Designing a minibinder for a bacterial Roadblock/LAMTOR2 protein

The target is a Roadblock/LAMTOR2 domain-containing protein from bacteria, and the sequence used here may be just one domain of it.

Target sequence: MSQLKDVLMDLSKVDGVLAVLVVGRDGFVVEGMTAEESVDLETVGAIVASNITASDSMGREMSRGTLRNMLLEFDDGPVAIGPAGPDAVLVVVGSRQANLGRIRLEMRRNSQLAAALV

Starting binder, 79 residues: MGKEVDEALLQRLLDALAGRIAAFAAEQAKDPKRRNAVLPIYYRFEGRNYLVIVFLKREPGAKRFRIEKAKGYLLPPHN

Predicted complex (target, then binder):
């Protein structure tokens, strides 16, 4: 079992987490886990990478710099995206019951370790 | 998410999108370090809405990207 998979396993234990993945900024999934069969990790990775690119362009146009974090709140739960080094991001998909503050904290705690293992 | 399309329909979608895929691939190729790229495309085709995801790769030293794989999904209609 890879060490990156162990990091994702620990993140997946946070209450309300439905899926976790590390996605290259090129859109390819490095590693991922989902408790939900309806979640296609490769599709999520592709869409996330595309949205990061668009958000980076928005930041550049508005003179805000590069994207650090993205937090999306949907009717059925959040999607949190944070850095995993210069070439990848960490993605957590949560249920409506997910504690977003806890998810963000655990992502920050695991960001450097994930970056080292990409 | 929508239902994944079969290979015959996927090929027809890819044929229809060939120009957009080629343009994206050429832009990505300008970065000599880039060996992977992914392009999601929302596309209306023959009266239906699709999401096509194209995974591009090139070997070290290669000038051009190739399609490594692609997926297509029939999306539910909007409103």
């Amino acid at each position: 079992m890879s060490q990156l998979k162990d990091v994702l396993m620990d993140l997946s234990k946070v209450d309300g987490v439905l899926a976790v993945l590390v996605v290259g900024r090129d859109g390819f999934v490095v590693e991922g886990m989902t408790a939900e069969e309806s979640v296609d990790l490769e599709t999520v990775g592709a869409i996330v990478a595309s949205n990061i690119t668009a958000s980076d362009s928005m930041g550049r146009e508005m003179s805000r710099g590069t994207l650090r974090n993205m937090l999306l709140e949907f009717d059925d739960g959040p999607v949190a995206i944070g850095p995993a080094g210069p070439d990848a991001v960490l993605v957590v998909v949560g249920s409506r019951q997910a504690n977003l503050g806890r998810i963000r904290l655990e992502m920050r705690r695991n960001s450097q370790l994930a970056a080292a293992l990409v | 998410m929508g239902k994944e399309v079969d290979e015959a329909l996927l090929q027809r979608l890819l044929d229809a999108l060939a120009g957009r895929i080629a343009a994206f691939a050429a832009e990505q190729a300008k970065d000599p370090k880039r060996r992977n790229a992914v392009l999601p495309i929302y596309y209306r085709f023959e009266g239906r809405n699709y999401l096509v995801i194209v995974f591009l790769k090139r070997e070290p030293g290669a000038k051009r990207f190739r399609i490594e794989k692609a997926k297509g999904y029939l999306l539910p209609p909007h409103n």

The site on the target combines a helical surface, made of E42, T43, A46, I47 and S50, with the loop residues D26, G27, F28 and D40. Every structure and effect on binding below is a computed prediction, not a measurement. Each step edits the best design so far, called the current lead, and is judged against it.

Does the pair N36R and F55W make the starting design a better binder? Yes, it is predicted to. The start has no reliable placement on the target, whereas this variant settles onto the site. R36, on the binder's first strand, forms a salt bridge with target D26 and rests against target F28. W55, on the second strand, lies against target F28 and E42. Both the complementary charge and the broader ring could help, and the edits go forward together.

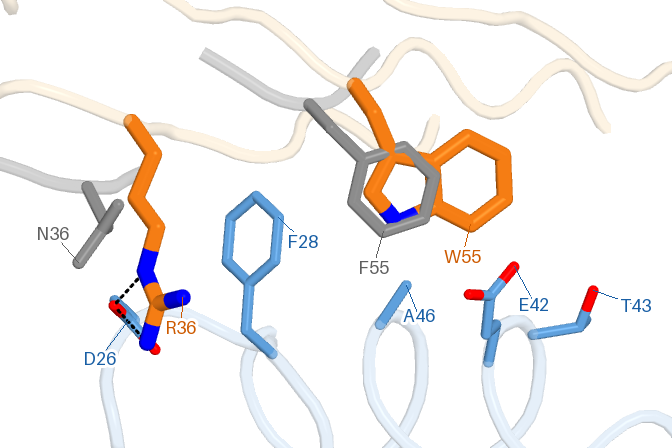
N36R and F55W near target D26, F28 and E42, with old side chains in gray, new ones in orange and target residues in blue. Only one of the repeated predictions is pictured each time, with dashes for its possible hydrogen bonds; the text goes by what most predictions agree on, which may be fewer bonds.

Does V38S compromise binding relative to the current lead? No, it is a large predicted improvement. On the first strand, valine sits against target G27, F28 and A46. Serine trades that packing for hydrogen bonds to the backbone of target D26, including one from its own backbone. Binder W55 also gains a hydrogen bond to the target's G27 backbone and contact with A46, though binder L51 leaves target I47. A small polar residue probably lets the strand fit closer to the loop. S38 is kept.

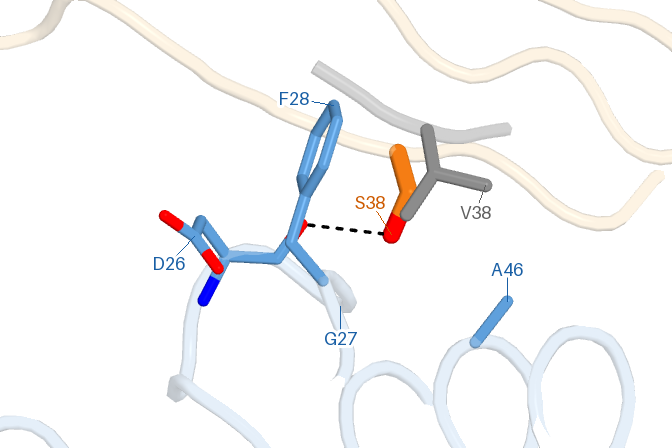
V38S with target D26, G27, F28 and A46.

Would you expect K71G to help this binder engage the target? No, it is predicted to hinder engagement. K71, on the third strand, forms salt bridges with target D40 and E42, while glycine makes no lasting contact. Nearby, binder Y73 loses its hydrogen bond to target D40 and its packing against T43. This acidic patch seems to want a positive partner, so lysine stays.

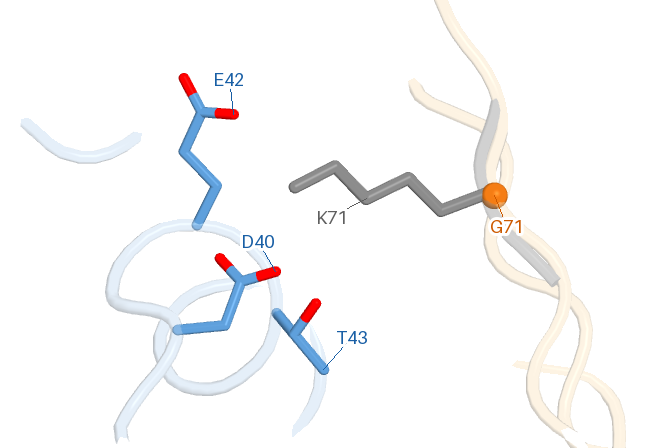
K71G with target D40, E42 and T43.

What happens to binding if we go with S38T and W55F? Predicted binding gets weaker. Threonine keeps serine's hydrogen bonds to target D26 and adds contact with G27, F28 and A46. Phenylalanine still meets target F28 and E42, but lacks tryptophan's ring NH and loses the G27 hydrogen bond and the A46 contact. That makes W55F a plausible cause, although threonine's extra methyl group may also matter. Neither edit is kept.

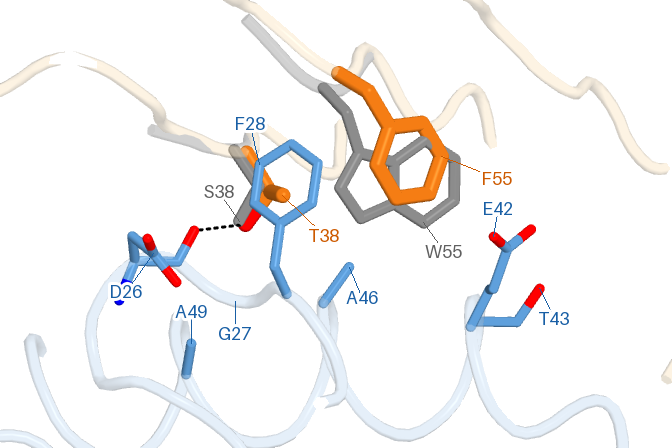
S38T and W55F with target D26, G27, F28, E42 and A46.

Would the variant with S38N and Y73Q be a stronger or a weaker candidate? Much weaker, the prediction suggests. Asparagine touches target G27 and A46 but gives up the hydrogen bonds to D26. On the third strand, glutamine keeps tyrosine's hydrogen bond to target T43, but loses the packing there and the bond to D40. With losses at both positions, the blame cannot be divided, and the current lead stands.

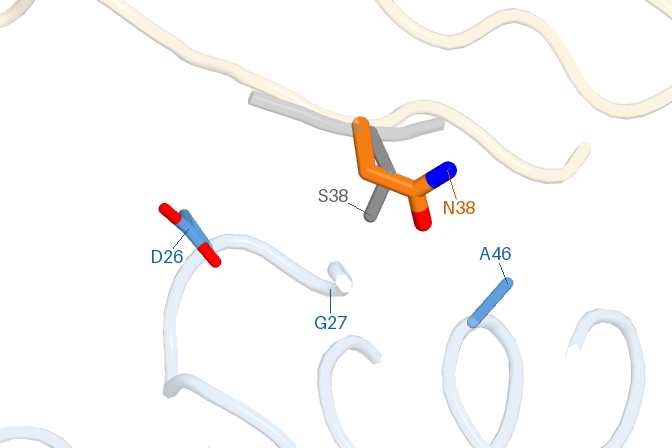
S38N with target D26, G27 and A46.

Does combining I53V with K71E make a better binder? No, a far worse one is predicted. I53, on the second strand, fits against target T43 and A46, which the shorter valine only grazes. Glutamate at binder position 71 hydrogen bonds to target T43, but replaces the salt bridges with a negative charge beside D40 and E42. Repulsion is a likely contributor, and both edits are dropped.

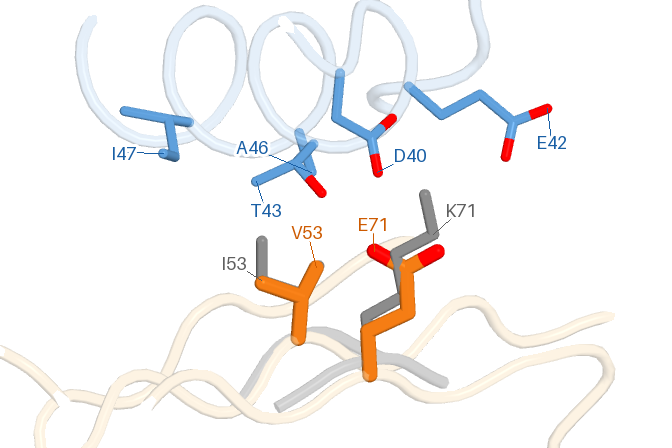
K71E and I53V with target D40, E42, T43 and A46.

Do K57V and E68L compromise binding? No, they improve it in the prediction. Neither K57 on the binder's second strand nor E68 on its third holds a steady contact with the target. Valine and leucine both reach target F28, and covering that aromatic ring with nonpolar side chains plausibly explains the gain. Both edits join the current lead.

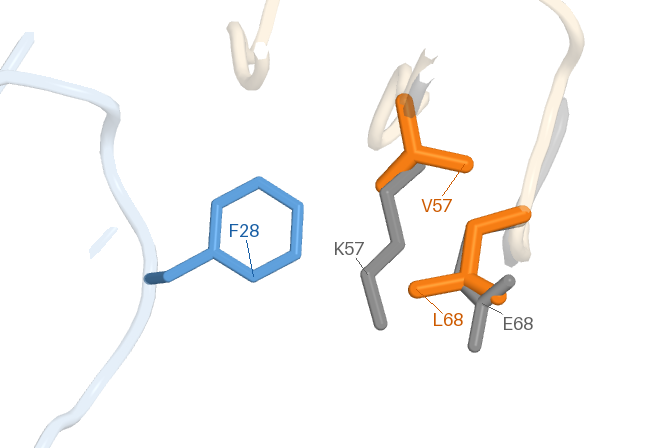
K57V and E68L with target F28.

Would you expect L68F and K69R to help the binder engage? No, modelled engagement seems unaffected. Phenylalanine lies against target F28 as leucine does. Next door on the third strand, arginine preserves lysine's salt bridge with target E42 and adds some packing against it. Each replacement appears to do much the same job as the original, and neither is adopted.

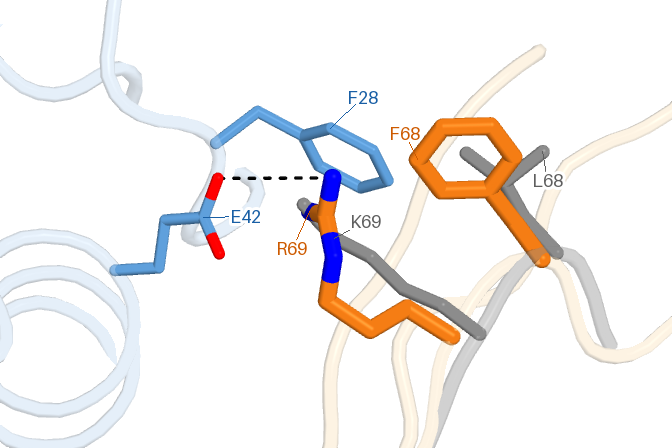
K69R and L68F with target F28 and E42.

What happens if we go with A37Y? Binding is predicted to weaken. On the first strand, alanine only brushes target D26 and F28, and tyrosine adds no more than a faint touch on target T53. Meanwhile, binder S38 gains packing but loses a hydrogen bond to the target's D26 backbone, and binder W55 loses its bond to G27. The bulky ring may shift how the binder meets the loop, so alanine stays.

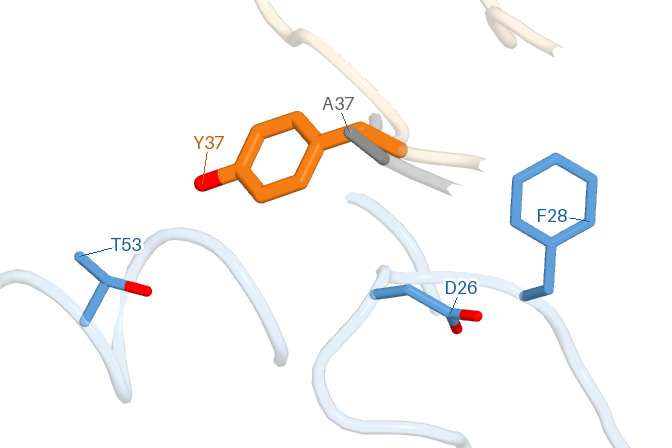
A37Y with target D26, F28 and T53.

Would S38E with L56G give a stronger or a weaker candidate? Far weaker, by prediction. The binder no longer has a dependable placement, so there are no new contacts to read. Glutamate could crowd the spot where serine bonds to target D26, itself an acid. Binder L56 hardly meets target F28, but glycine there could loosen the second strand. Both edits are set aside.

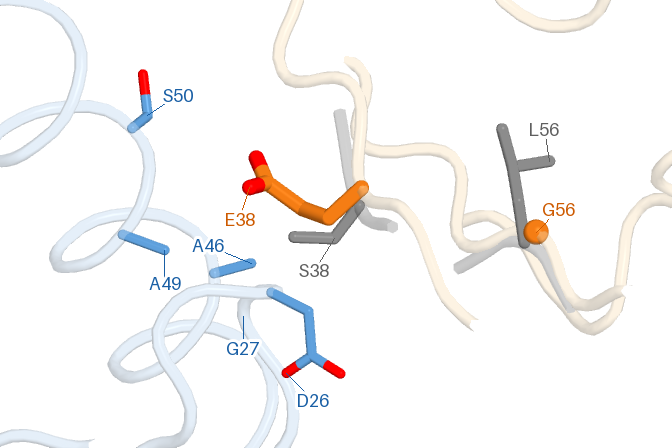
S38E and L56G with target D26, G27, A46 and S50.

Does S38L make this a better binder? No, it is expected to be a much worse one. Leucine contacts target A46, but serine's hydrogen bonds to D26 disappear. Binder W55 also loses its bond to target G27, and binder P40 its contact with target S50. This single edit suggests that a large nonpolar side chain disrupts the fit against the loop. Serine remains.

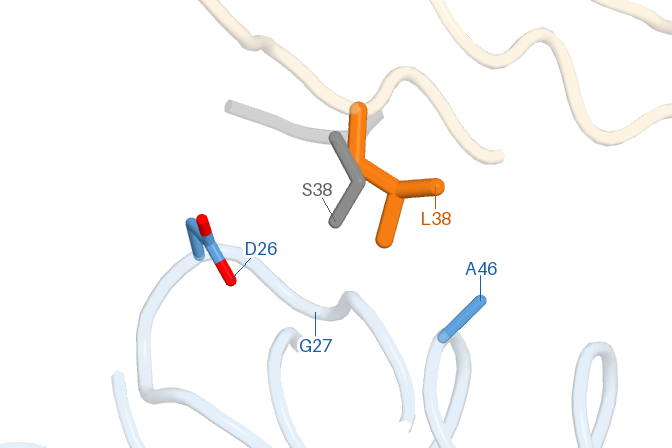
S38L with target D26, G27 and A46.

Do I53V and W55T compromise binding relative to the current lead? Yes, severely, according to the prediction. In the current lead, these second-strand residues together span target G27, F28, E42, T43 and A46. With both shortened, the binder cannot be placed with confidence. Too much of the central packing is probably gone, and the pair is rejected.

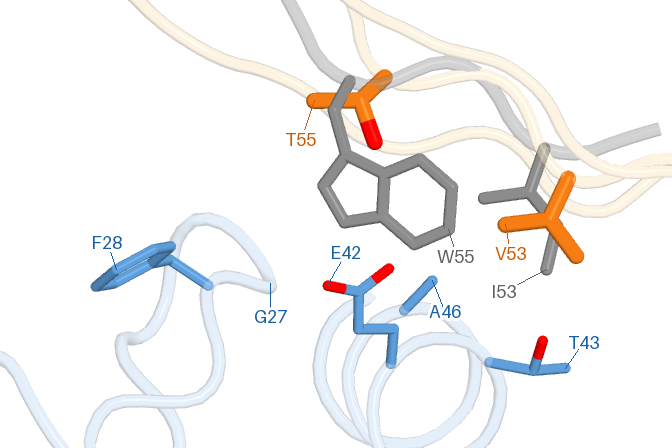
W55T and I53V with target G27, F28, E42, T43 and A46.

Would you expect P40H to help engagement? No, it is predicted to hinder it greatly. Proline, on the binder's first strand, rests against target S50. Histidine meets target I47 instead, and binder I53 loses contact with target A46. The larger side chain may change how the sheet sits on the helix, so proline is retained.

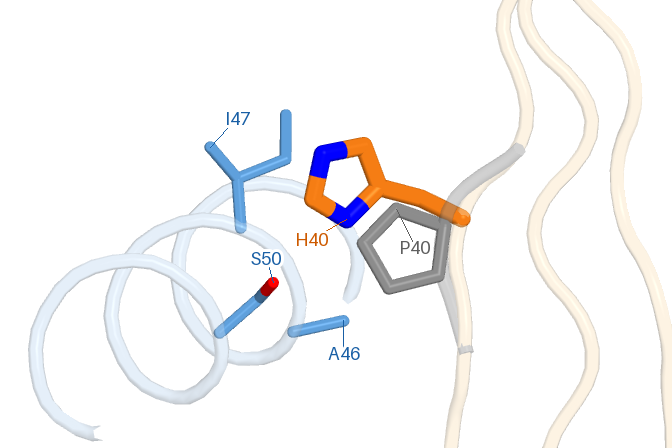
P40H with target A46, I47 and S50.

What happens to binding with L56V and Y73F? Nothing much; computed binding is roughly unchanged. Valine, like leucine, only skims target F28. Phenylalanine loses tyrosine's hydrogen bonds to target D40 and T43 but packs against both residues, which suggests that the ring matters more than the hydroxyl. The current lead is left as it is.

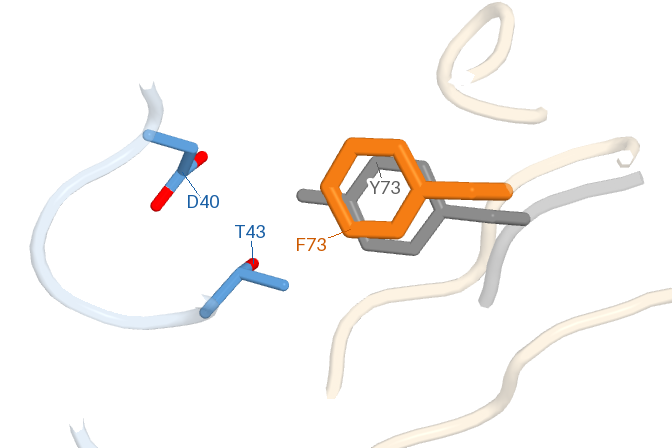
Y73F with target D40 and T43.

Would the variant with A37L and K69L be stronger or weaker? Much weaker, the modelling indicates. Leucine at binder position 37 makes only glancing contact with target D26 and F28, as alanine does. Leucine at 69 gives up the salt bridge and scarcely reaches target E42. The lost charge, the added bulk at 37, or both could be responsible, and neither edit goes forward.

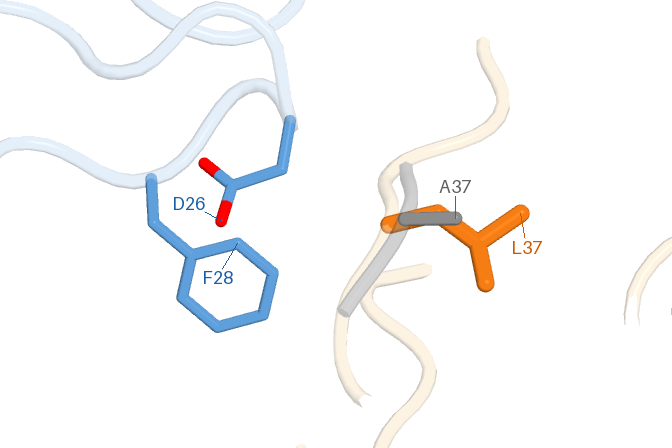
A37L with target D26 and F28.

Does pairing S38N with Y73F make a better binder? No, a worse one is predicted. Asparagine again swaps the hydrogen bonds to target D26 for contact with G27 and A46, while phenylalanine keeps only the packing against target T43. Since Y73F is tolerated alongside L56V, suspicion falls on S38N, though it is not tested alone. The current lead holds.

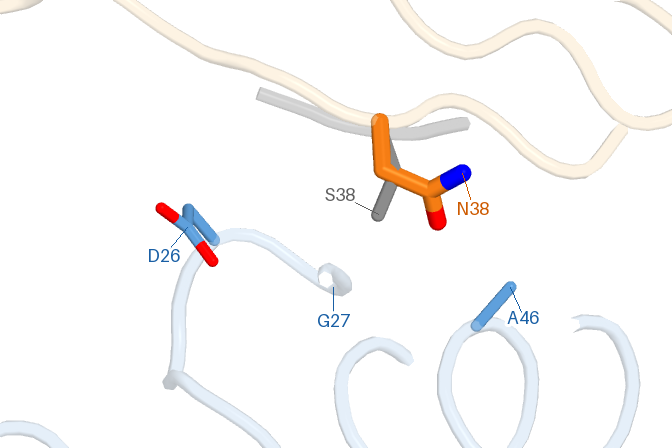
S38N with target D26, G27 and A46.

Do Q28A and I53V compromise binding? No, the variant roughly matches the current lead in the prediction. Binder position 28, in the first helix, has no steady target contact with either side chain. Valine at 53 loosens contact with target T43 and A46, while binder W55 picks up T43 and binder M1 touches target D40. This tolerance hints that K71E and W55T drive the earlier losses involving I53V. Neither Q28A nor I53V is kept.

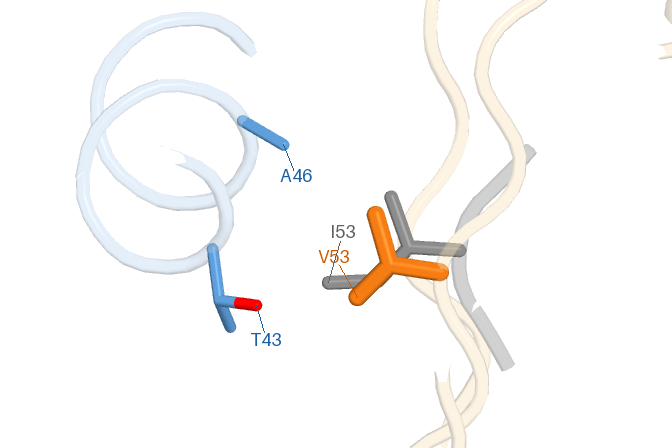
I53V with target T43 and A46.

The best design overall carries N36R, V38S, F55W, K57V and E68L. It is predicted to bind far better than the start, with a confidently modelled interface.

Final sequence: MGKEVDEALLQRLLDALAGRIAAFAAEQAKDPKRRRASLPIYYRFEGRNYLVIVWLVREPGAKRFRILKAKGYLLPPHN

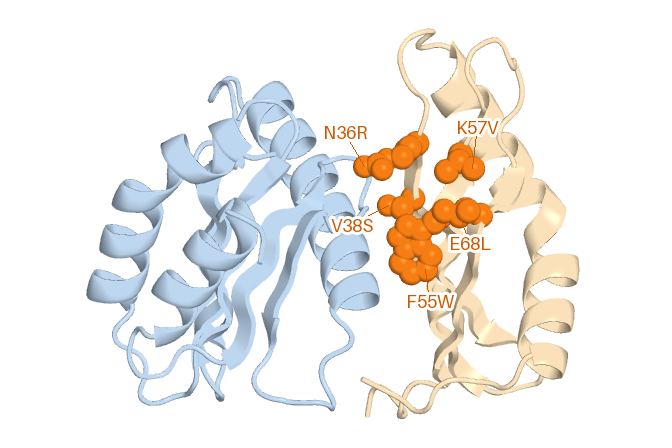
The whole final complex, with the target in pale blue, the binder in pale orange and side chains that differ from the start as orange spheres.

At the target's D26 to F28 loop, the predictions favor a small polar residue at binder position 38, with serine the best of those tried, hydrogen bonded to the D26 backbone. They also favor arginine at 36 to pair with D26, tryptophan at 55 to span loop and helix, and nonpolar side chains at 57 and 68 to cover F28. Facing target D40 and E42, they favor positive charges at binder positions 69 and 71. Along the target helix, they prefer proline at binder position 40, isoleucine or valine at 53, and an aromatic ring at 73.

The same predictions argue against large side chains at binder positions 37 and 38, histidine at 40, and removing the positive charge at 71. On the less direct evidence of paired edits, they also discourage a smaller residue at 55, a neutral one at 69 and an acidic one at 71.